Researcher: The target is a DUF302 domain-containing protein from Magnetococcales, possibly one domain of it.

Target sequence: MIKQVSGDFSSTVEAAKKALADNGFGVLTEIDVSATLKKKLDVEYPKTLILGACNPKLAHQALQFDADIATLMPCNVVVRENAEGQVEVAAINPEIGKTLTSDATMLEVLEQGTQKLRSALNALS

Starting nanobody, numbered sequentially along the chain: QVQLQESGGGLVQPGGSLTLSCAASGYTDRLRAVGWFRQAPGKENEGVAAIITFNGGTTYADSVKGRFTISRDNAKDTVYLRMNSLKPEDTAIYYCASVDLLSDSPDGADYWGQGTQVTVSS

Modelled complex:
Amino acid sequence: MIKQVSGDFSSTVEAAKKALADNGFGVLTEIDVSATLKKKLDVEYPKTLILGACNPKLAHQALQFDADIATLMPCNVVVRENAEGQVEVAAINPEIGKTLTSDATMLEVLEQGTQKLRSALNALS
Amino acid sequence: QVQLQESGGGLVQPGGSLTLSCAASGYTDRLRAVGWFRQAPGKENEGVAAIITFNGGTTYADSVKGRFTISRDNAKDTVYLRMNSLKPEDTAIYYCASVDLLSDSPDGADYWGQGTQVTVSS
């Protein structure tokens, strides 16, 4: 799922955090990919920030299913500049996870996470 | 523990091509980047190219854009650097390096290979 936005990179990062919060997601981690590549590999990369987002209610349900799977369930949201300098917000489609389980409770958790994440992306201008 | 081994270096004439390989073992983490550095005699070590494991994104130093291509073989845990249109100034020892994108470690890559020599000479 990809959304192009009209704001600059830093304002879009703040808007994404707010949209995630409004949909029950907290940001647990931030990974500044472009800064890390410059620091550690001495290469330039377009501005790219990974937000590790977690919905605590859904995470609690996932942990009851399998404690190890919950460490893989945070929805990563990426704020990036494309080659044209435009800011984009992208999220991994959680529906891929539905192919890895047949458990009815986990399928519902993934569906709720998908809907809430889509609502957050749709709230961005 | 990550272990990196480079291969594919050698002597080539100007305008020629080489492909370097970086065989990696001990990593399964999606949040890594693998890159190539080079160091010519008497010069600073410089980043050449990098590939991000989770999305396949690539980047290149300006001095090699359009001539070098970094890629990854998903089946073999191997990163390649295809070098075309080689110039004498590309002569260097080429090192493969790996970075954990989550790491707070000091500057520089977390793991390094042993290096492979590339010599571009008539």

Modeller: The structures and the binding outcomes we discuss are all computed; nobody has measured them.

Researcher: Round 1 takes proline 106 to glycine and glycine 108 to serine. Would this variant outcompete the baseline for the target?

Modeller: Yes, it is predicted to bind better, and it becomes the new baseline. Both residues sit in the third binding loop (CDR3), where they only graze the target's Lys39 and Lys40. Gly106 keeps that light touch, while Ser108 keeps only Lys40. Nearby, the hydrogen bonds from Ser103 and Ser105 to target Lys40 disappear, and the backbone of Ser105 forms one to the same lysine. Perhaps the loop settles better without the rigid proline, but the two substitutions come together, so neither earns the credit.

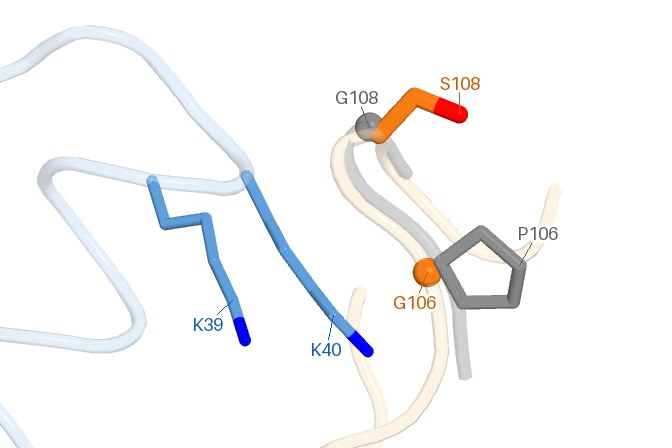
Proline 106 to glycine and glycine 108 to serine, near target Lys39 and Lys40; the old side chains are gray, the new ones orange and the target's residues blue. Only one of the repeated predictions is pictured each time, with dashes for its possible hydrogen bonds; the text counts only contacts that most of the models share.

Researcher: Round 2 changes the second loop, CDR2: isoleucine 52 to leucine, phenylalanine 54 to tyrosine and asparagine 55 to aspartate. Is predicted binding gained or reduced?

Modeller: Gained, plainly, and all three substitutions are carried forward. Ile52 rests against the target's Leu37 and Tyr45; Leu52 keeps both and adds Val33. Phe54 lies on target Ile50, and Tyr54 covers Ile92 as well. Asn55 just grazes target Tyr45, whereas Asp55 forms a salt bridge with Arg80. That pairing of opposite charges is a likely contributor, though the round doesn't separate the three. The gains outweigh two losses: Thr59's packing on target Glu44 and Asp110's salt bridge with target Lys40.

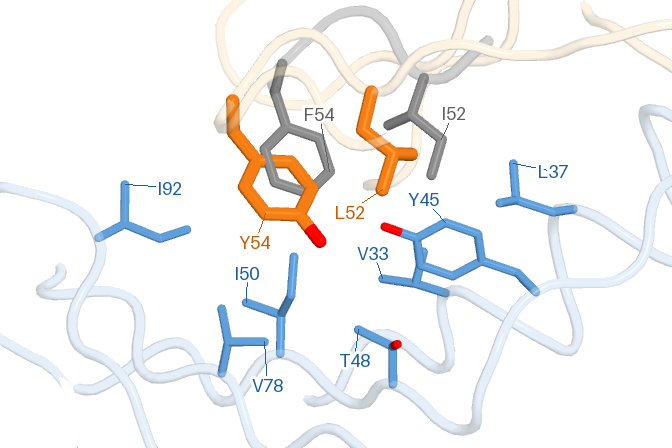
Isoleucine 52 to leucine and phenylalanine 54 to tyrosine, with target Val33, Leu37, Tyr45, Thr48, Ile50, Val78 and Ile92.

Researcher: Round 3 pairs arginine 32 to glutamine, in the first loop (CDR1), with glycine 57 to arginine in CDR2. Can you tell me whether binding gets worse or better?

Modeller: Most likely neither, so the baseline stays. Residue 32 has no lasting contact with the target before or after. Gly57 lightly touches target Tyr45; Arg57 reaches target Arg80 and lies along it. The extra contact probably brings little because both side chains are positively charged.

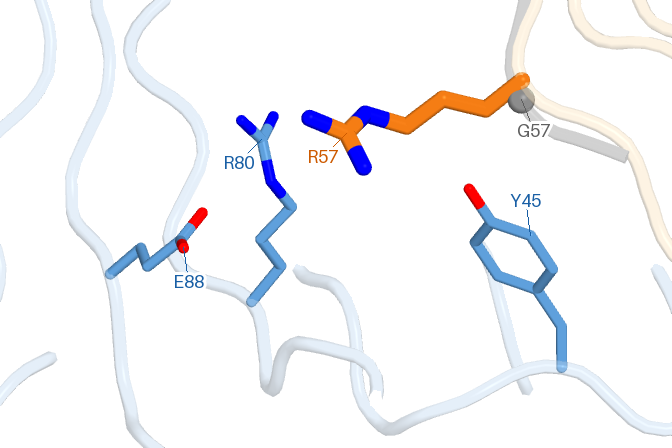
Glycine 57 to arginine, with target Tyr45, Arg80 and Glu88.

Researcher: Round 4 makes three substitutions in CDR3: valine 99 to glutamine, serine 108 to glutamine and alanine 109 to serine. Would they hurt the binder's grip?

Modeller: Yes, they are predicted to weaken it severely, and the baseline stays. Val99 packs against the target's Lys40 and Leu41, Ser108 skims Lys40, and Ala109 skims both. With the variant, the model can't settle on a way of docking, so there are no new contacts to trust. One plausible reason is that polar Gln99 suits the greasy side of Leu41 less well than valine does.

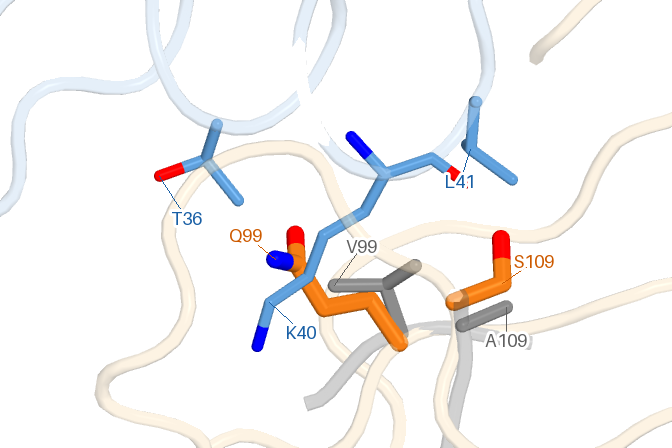
Valine 99 to glutamine and alanine 109 to serine, the variant laid onto the earlier design's pose, with target Thr36, Lys40 and Leu41.

Researcher: Round 5 returns to CDR2, with leucine 52 to tryptophan and threonine 59 to leucine. What does that do to affinity for the target?

Modeller: It is expected to lower it, by a large margin, so the baseline stands. Leu52 nestles against target Val33, Leu37 and Tyr45. Thr59 packs on Val43 and Tyr45, and its side chain hydrogen-bonds to the backbone of Glu44. No reliable placement emerges for the variant. Leucine's side chain can't make Thr59's hydrogen bond, which may be part of the cost, as may the bulk of tryptophan.

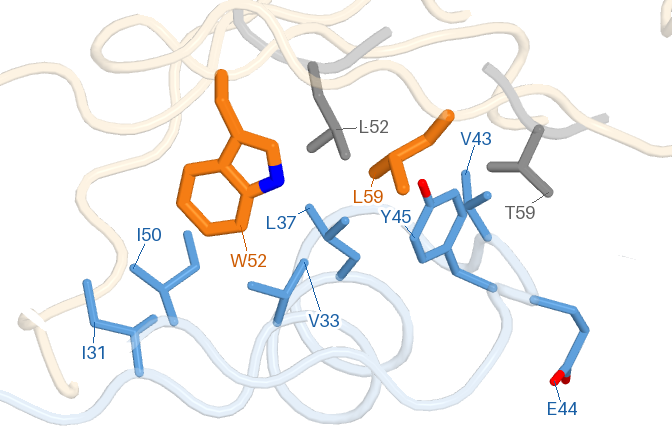
Leucine 52 to tryptophan and threonine 59 to leucine, with target Ile31, Val33, Leu37, Val43, Glu44, Tyr45 and Ile50.

Researcher: Suppose round 6 puts in aspartate 29 to glutamate, valine 34 to methionine and glycine 57 to arginine. Would this become a poorer binder?

Modeller: No, it is predicted to be about as good as before, and the baseline is unchanged. Residue 29 has no steady contact either way, and residue 34 brushes target Leu41 as valine or methionine. Arg57 now packs on target Arg80 and also forms a salt bridge with Glu88. Ala109 and Asp110 each gain a bond to target Lys40, the second a salt bridge. The contacts don't explain why these additions yield no net benefit; the like charges of Arg57 and Arg80 may offset some of it.

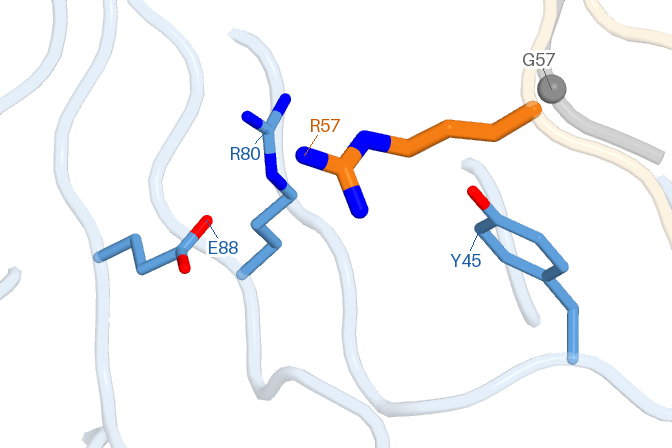
Glycine 57 to arginine, with target Tyr45, Arg80 and Glu88.

Researcher: Round 7 combines arginine 30 to serine in CDR1 with aspartate 107 to tyrosine and serine 108 to phenylalanine in CDR3. Would this variant outcompete the baseline?

Modeller: No, the prediction is that it loses badly, and the baseline stays. Arg30 lightly touches target Leu72 and Ile96, Asp107 sits by Lys39 and Lys40, and Ser108 by Lys40. All three replacements lack steady target contacts. Phe37 also loses its packing on target Asp42, and a regained salt bridge from Asp110 to Lys40 doesn't compensate. Removing an acid that faces two lysines is one likely cost.

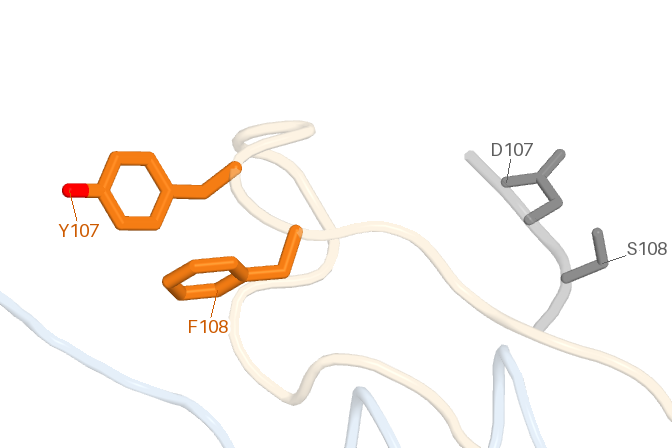
Aspartate 107 to tyrosine and serine 108 to phenylalanine, the old binder laid onto the new pose; no target residue is close enough to be drawn.

Researcher: Round 8 brings threonine 58 to alanine in CDR2, with leucine 102 to glutamate and serine 108 to threonine in CDR3. Is predicted binding gained or reduced?

Modeller: Gained, plainly, and this variant is the new baseline. Ala58 touches target Tyr45 as lightly as threonine did, and Thr108 still grazes Lys40. Leu102 packs on target Ile31, while Glu102 only brushes it. Elsewhere, Leu31 now packs on target Ile50 and Thr59 regains Glu44. Those contacts may repay the one lost at 102, but which substitution helps remains open.

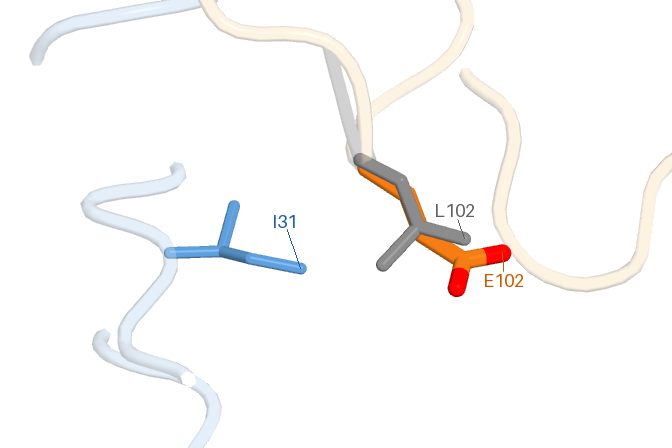
Leucine 102 to glutamate, with target Ile31.

Researcher: Round 9 tries leucine 52 to tryptophan again, now with leucine 101 to phenylalanine in CDR3. Does binding get worse or better?

Modeller: Worse, most likely, and by a lot; the baseline holds. Trp52 keeps target Val33 and Tyr45 and gains Ile50, but gives up Leu37. Phe101 extends from Ile31 to Val33, Thr36 and Leu37. Meanwhile Leu31 and Tyr54 both lose their packing on target Ile50, and the backbone bond from Ser105 to Lys40 breaks. The two bulky rings probably push better-placed neighbours aside.

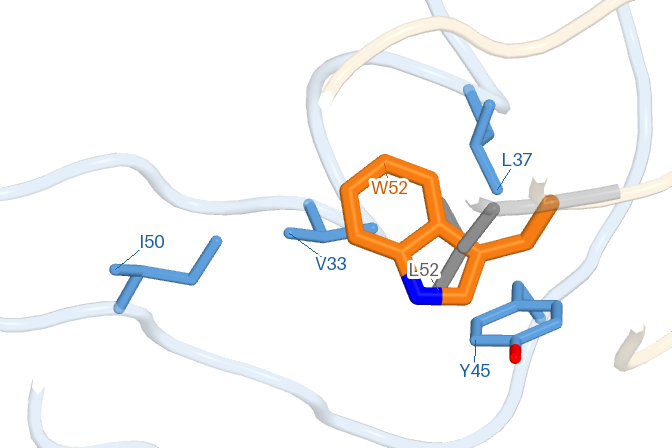
Leucine 52 to tryptophan, with target Val33, Leu37, Tyr45 and Ile50.

Researcher: Round 10 sets arginine 30 to asparagine and alanine 33 to leucine in CDR1, plus glutamate 102 to proline in CDR3. Would that hurt the grip?

Modeller: Yes, binding is predicted to weaken greatly, so the baseline remains. Arg30 packs on target Leu72, Ala33 lightly meets Leu37 and Leu41, and Glu102 brushes Ile31. The variant gets no trustworthy pose. Leucine may be too large where alanine fits, though any of the three could be at fault.

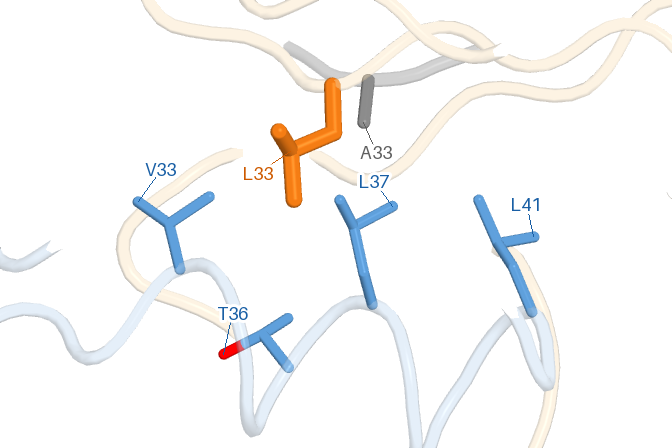
Alanine 33 to leucine, with target Val33, Thr36, Leu37 and Leu41.

Researcher: Round 11 stays in CDR3: valine 99 to glutamine, leucine 101 to methionine and alanine 109 to tryptophan. What does this do to affinity?

Modeller: It is predicted to lower it sharply, and the baseline stays. Val99 packs on target Lys40 and Leu41, Leu101 on Ile31, and Ala109 skims Lys40 and Leu41. Again the docking is unresolved. Polar Gln99 is a recurring suspect after round 4, but tryptophan's bulk at 109 could equally matter.

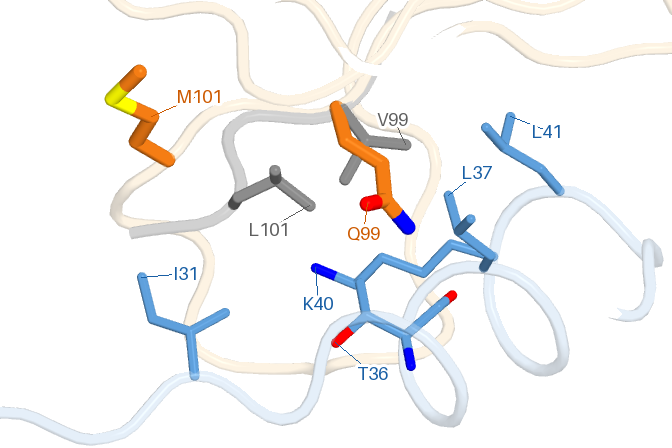
Leucine 101 to methionine and valine 99 to glutamine, the variant laid onto the earlier design's pose, with target Ile31, Thr36, Leu37, Lys40 and Leu41.

Researcher: Suppose round 12 has valine 34 to leucine, glycine 57 to methionine and serine 105 to tryptophan. Would this be a poorer binder?

Modeller: Yes, a far poorer one by prediction, and the baseline stays. Yet Leu34 still brushes target Leu41, Met57 still touches Tyr45, and the backbone of residue 105 still bonds to Lys40. Only Thr59's packing on Glu44 goes. The contacts don't explain so large a drop.

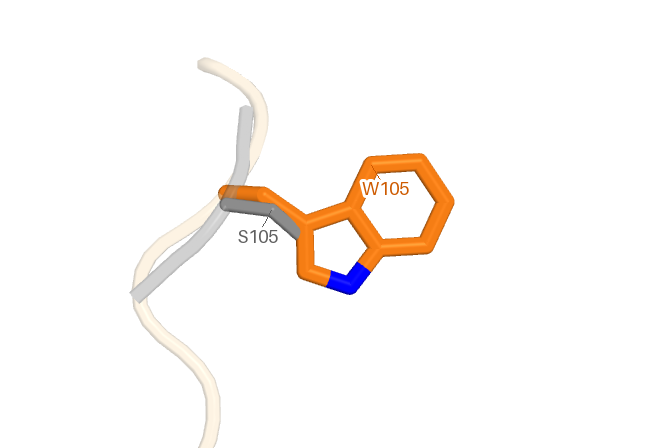
Serine 105 to tryptophan; no target residue is close enough to be drawn.

Researcher: Round 13 spans all three loops: valine 34 to phenylalanine, tyrosine 54 to methionine and valine 99 to tryptophan. Would it outcompete the baseline?

Modeller: No, it is expected to lose heavily, leaving the baseline in place. Val34 touches target Leu41, Tyr54 covers Ile50 and Ile92, and Val99 packs on Lys40 and Leu41. The variant's pose can't be trusted, so its contacts are unknown. Two small side chains become large aromatic ones, which may crowd the interface.

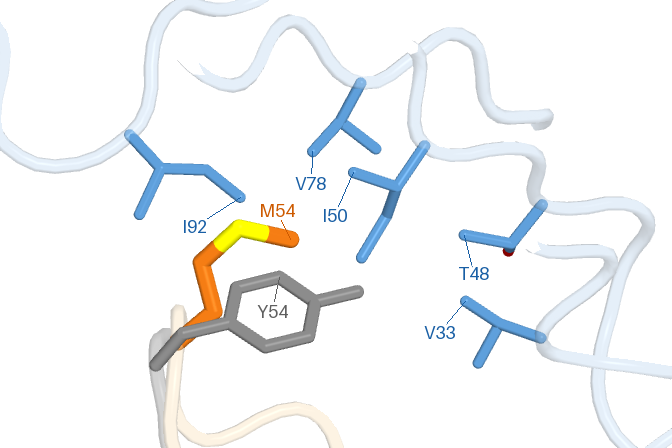
Tyrosine 54 to methionine, the variant laid onto the earlier design's pose, with target Val33, Thr48, Ile50, Val78 and Ile92.

Researcher: Round 14 takes alanine 58 to glutamate, serine 103 to proline and serine 105 to lysine. Is predicted binding gained or reduced?

Modeller: Reduced, plainly, so the baseline stays. Glu58 still grazes target Tyr45. Pro103 leaves Lys40 for a light touch on Glu30 and Ile31, and Lys105 swaps its backbone bond to Lys40 for a brush with Thr29. Phe37 also loses target Asp42. New contacts from Asp100, Glu102 and Asp110 don't make up the difference. A positive Lys105 would probably be repelled by target Lys40.

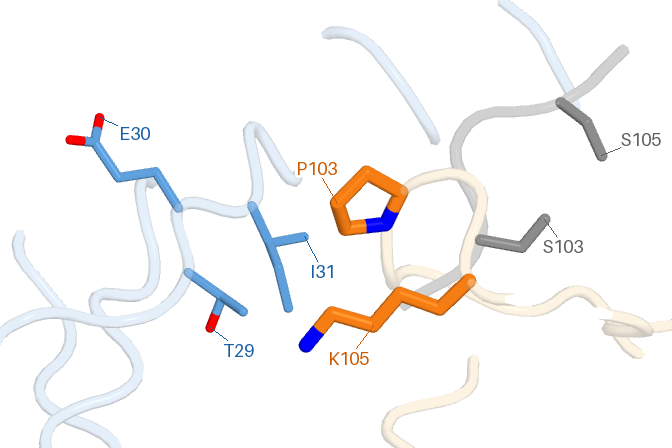
Serine 103 to proline and serine 105 to lysine, the old binder laid onto the new pose, with target Thr29, Glu30 and Ile31.

Researcher: Round 15 has aspartate 55 to proline, leucine 101 to isoleucine and threonine 108 to serine. Does binding get worse or better?

Modeller: Worse, most likely, and by a wide margin; the baseline is kept. Asp55 holds target Arg80 in a salt bridge, Leu101 packs on Ile31, and Thr108 grazes Lys40. No dependable pose replaces these. Proline has no charge to offer Arg80, a probable loss, though the round doesn't isolate it.

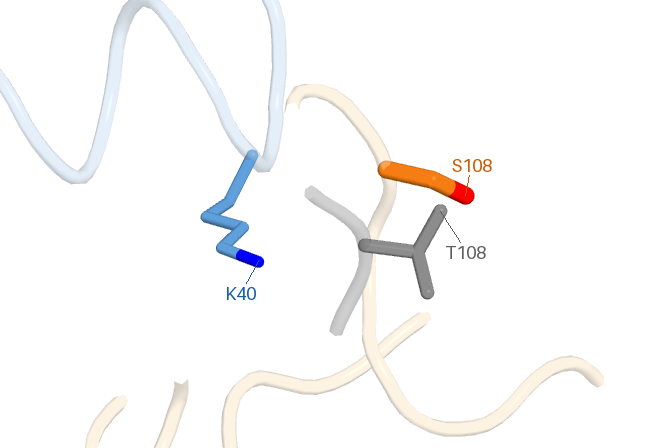
Threonine 108 to serine, with target Lys40.

Researcher: Which design comes out on top overall, and what does this target want from a binder?

Modeller: The round 8 variant is the overall best, predicted to bind far better than the starting design.

Final nanobody: QVQLQESGGGLVQPGGSLTLSCAASGYTDRLRAVGWFRQAPGKENEGVAAILTYDGGATYADSVKGRFTISRDNAKDTVYLRMNSLKPEDTAIYYCASVDLESDSGDTADYWGQGTQVTVSS

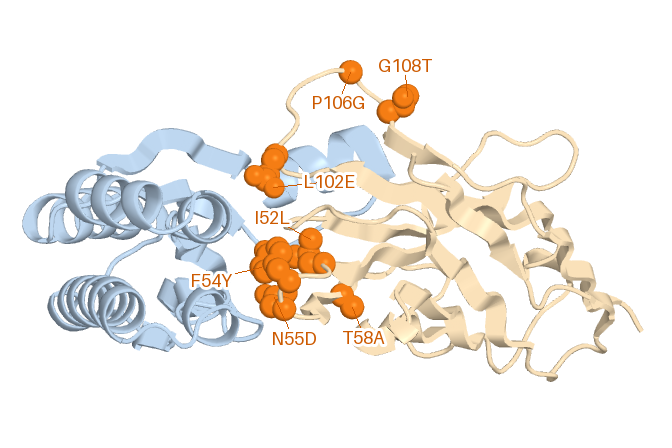
The whole final complex, target pale blue and binder pale orange, with the side chains that differ from the start as orange spheres.

Modeller: The predictions favor a greasy core ringed by matched charges. In CDR2, Leu52 fits target Val33, Leu37 and Tyr45, and Tyr54 covers Ile50 and Ile92. Asp55 answers Arg80, and Thr59 combines packing with a hydrogen bond to Glu44's backbone. In CDR3, a compact, greasy Val99 suits Lys40 and Leu41, Leu101 meets Ile31, and Asp107 lies against Lys39. Ser105 gives a backbone bond to Lys40. In CDR1, Arg30 and Leu31 rest on Leu72 and Ile50, while framework residues Phe37 and Gly47 hold Asp42.

What to avoid is less certain, because every losing round mixes substitutions. Tryptophan at 52 and glutamine at 99 each appear in two heavy losses. Replacements at 101 and 109, and tryptophan or lysine at 105, also appear only in losing rounds. Position 57 tolerates arginine but gains nothing from it, and position 102 doesn't need a greasy side chain.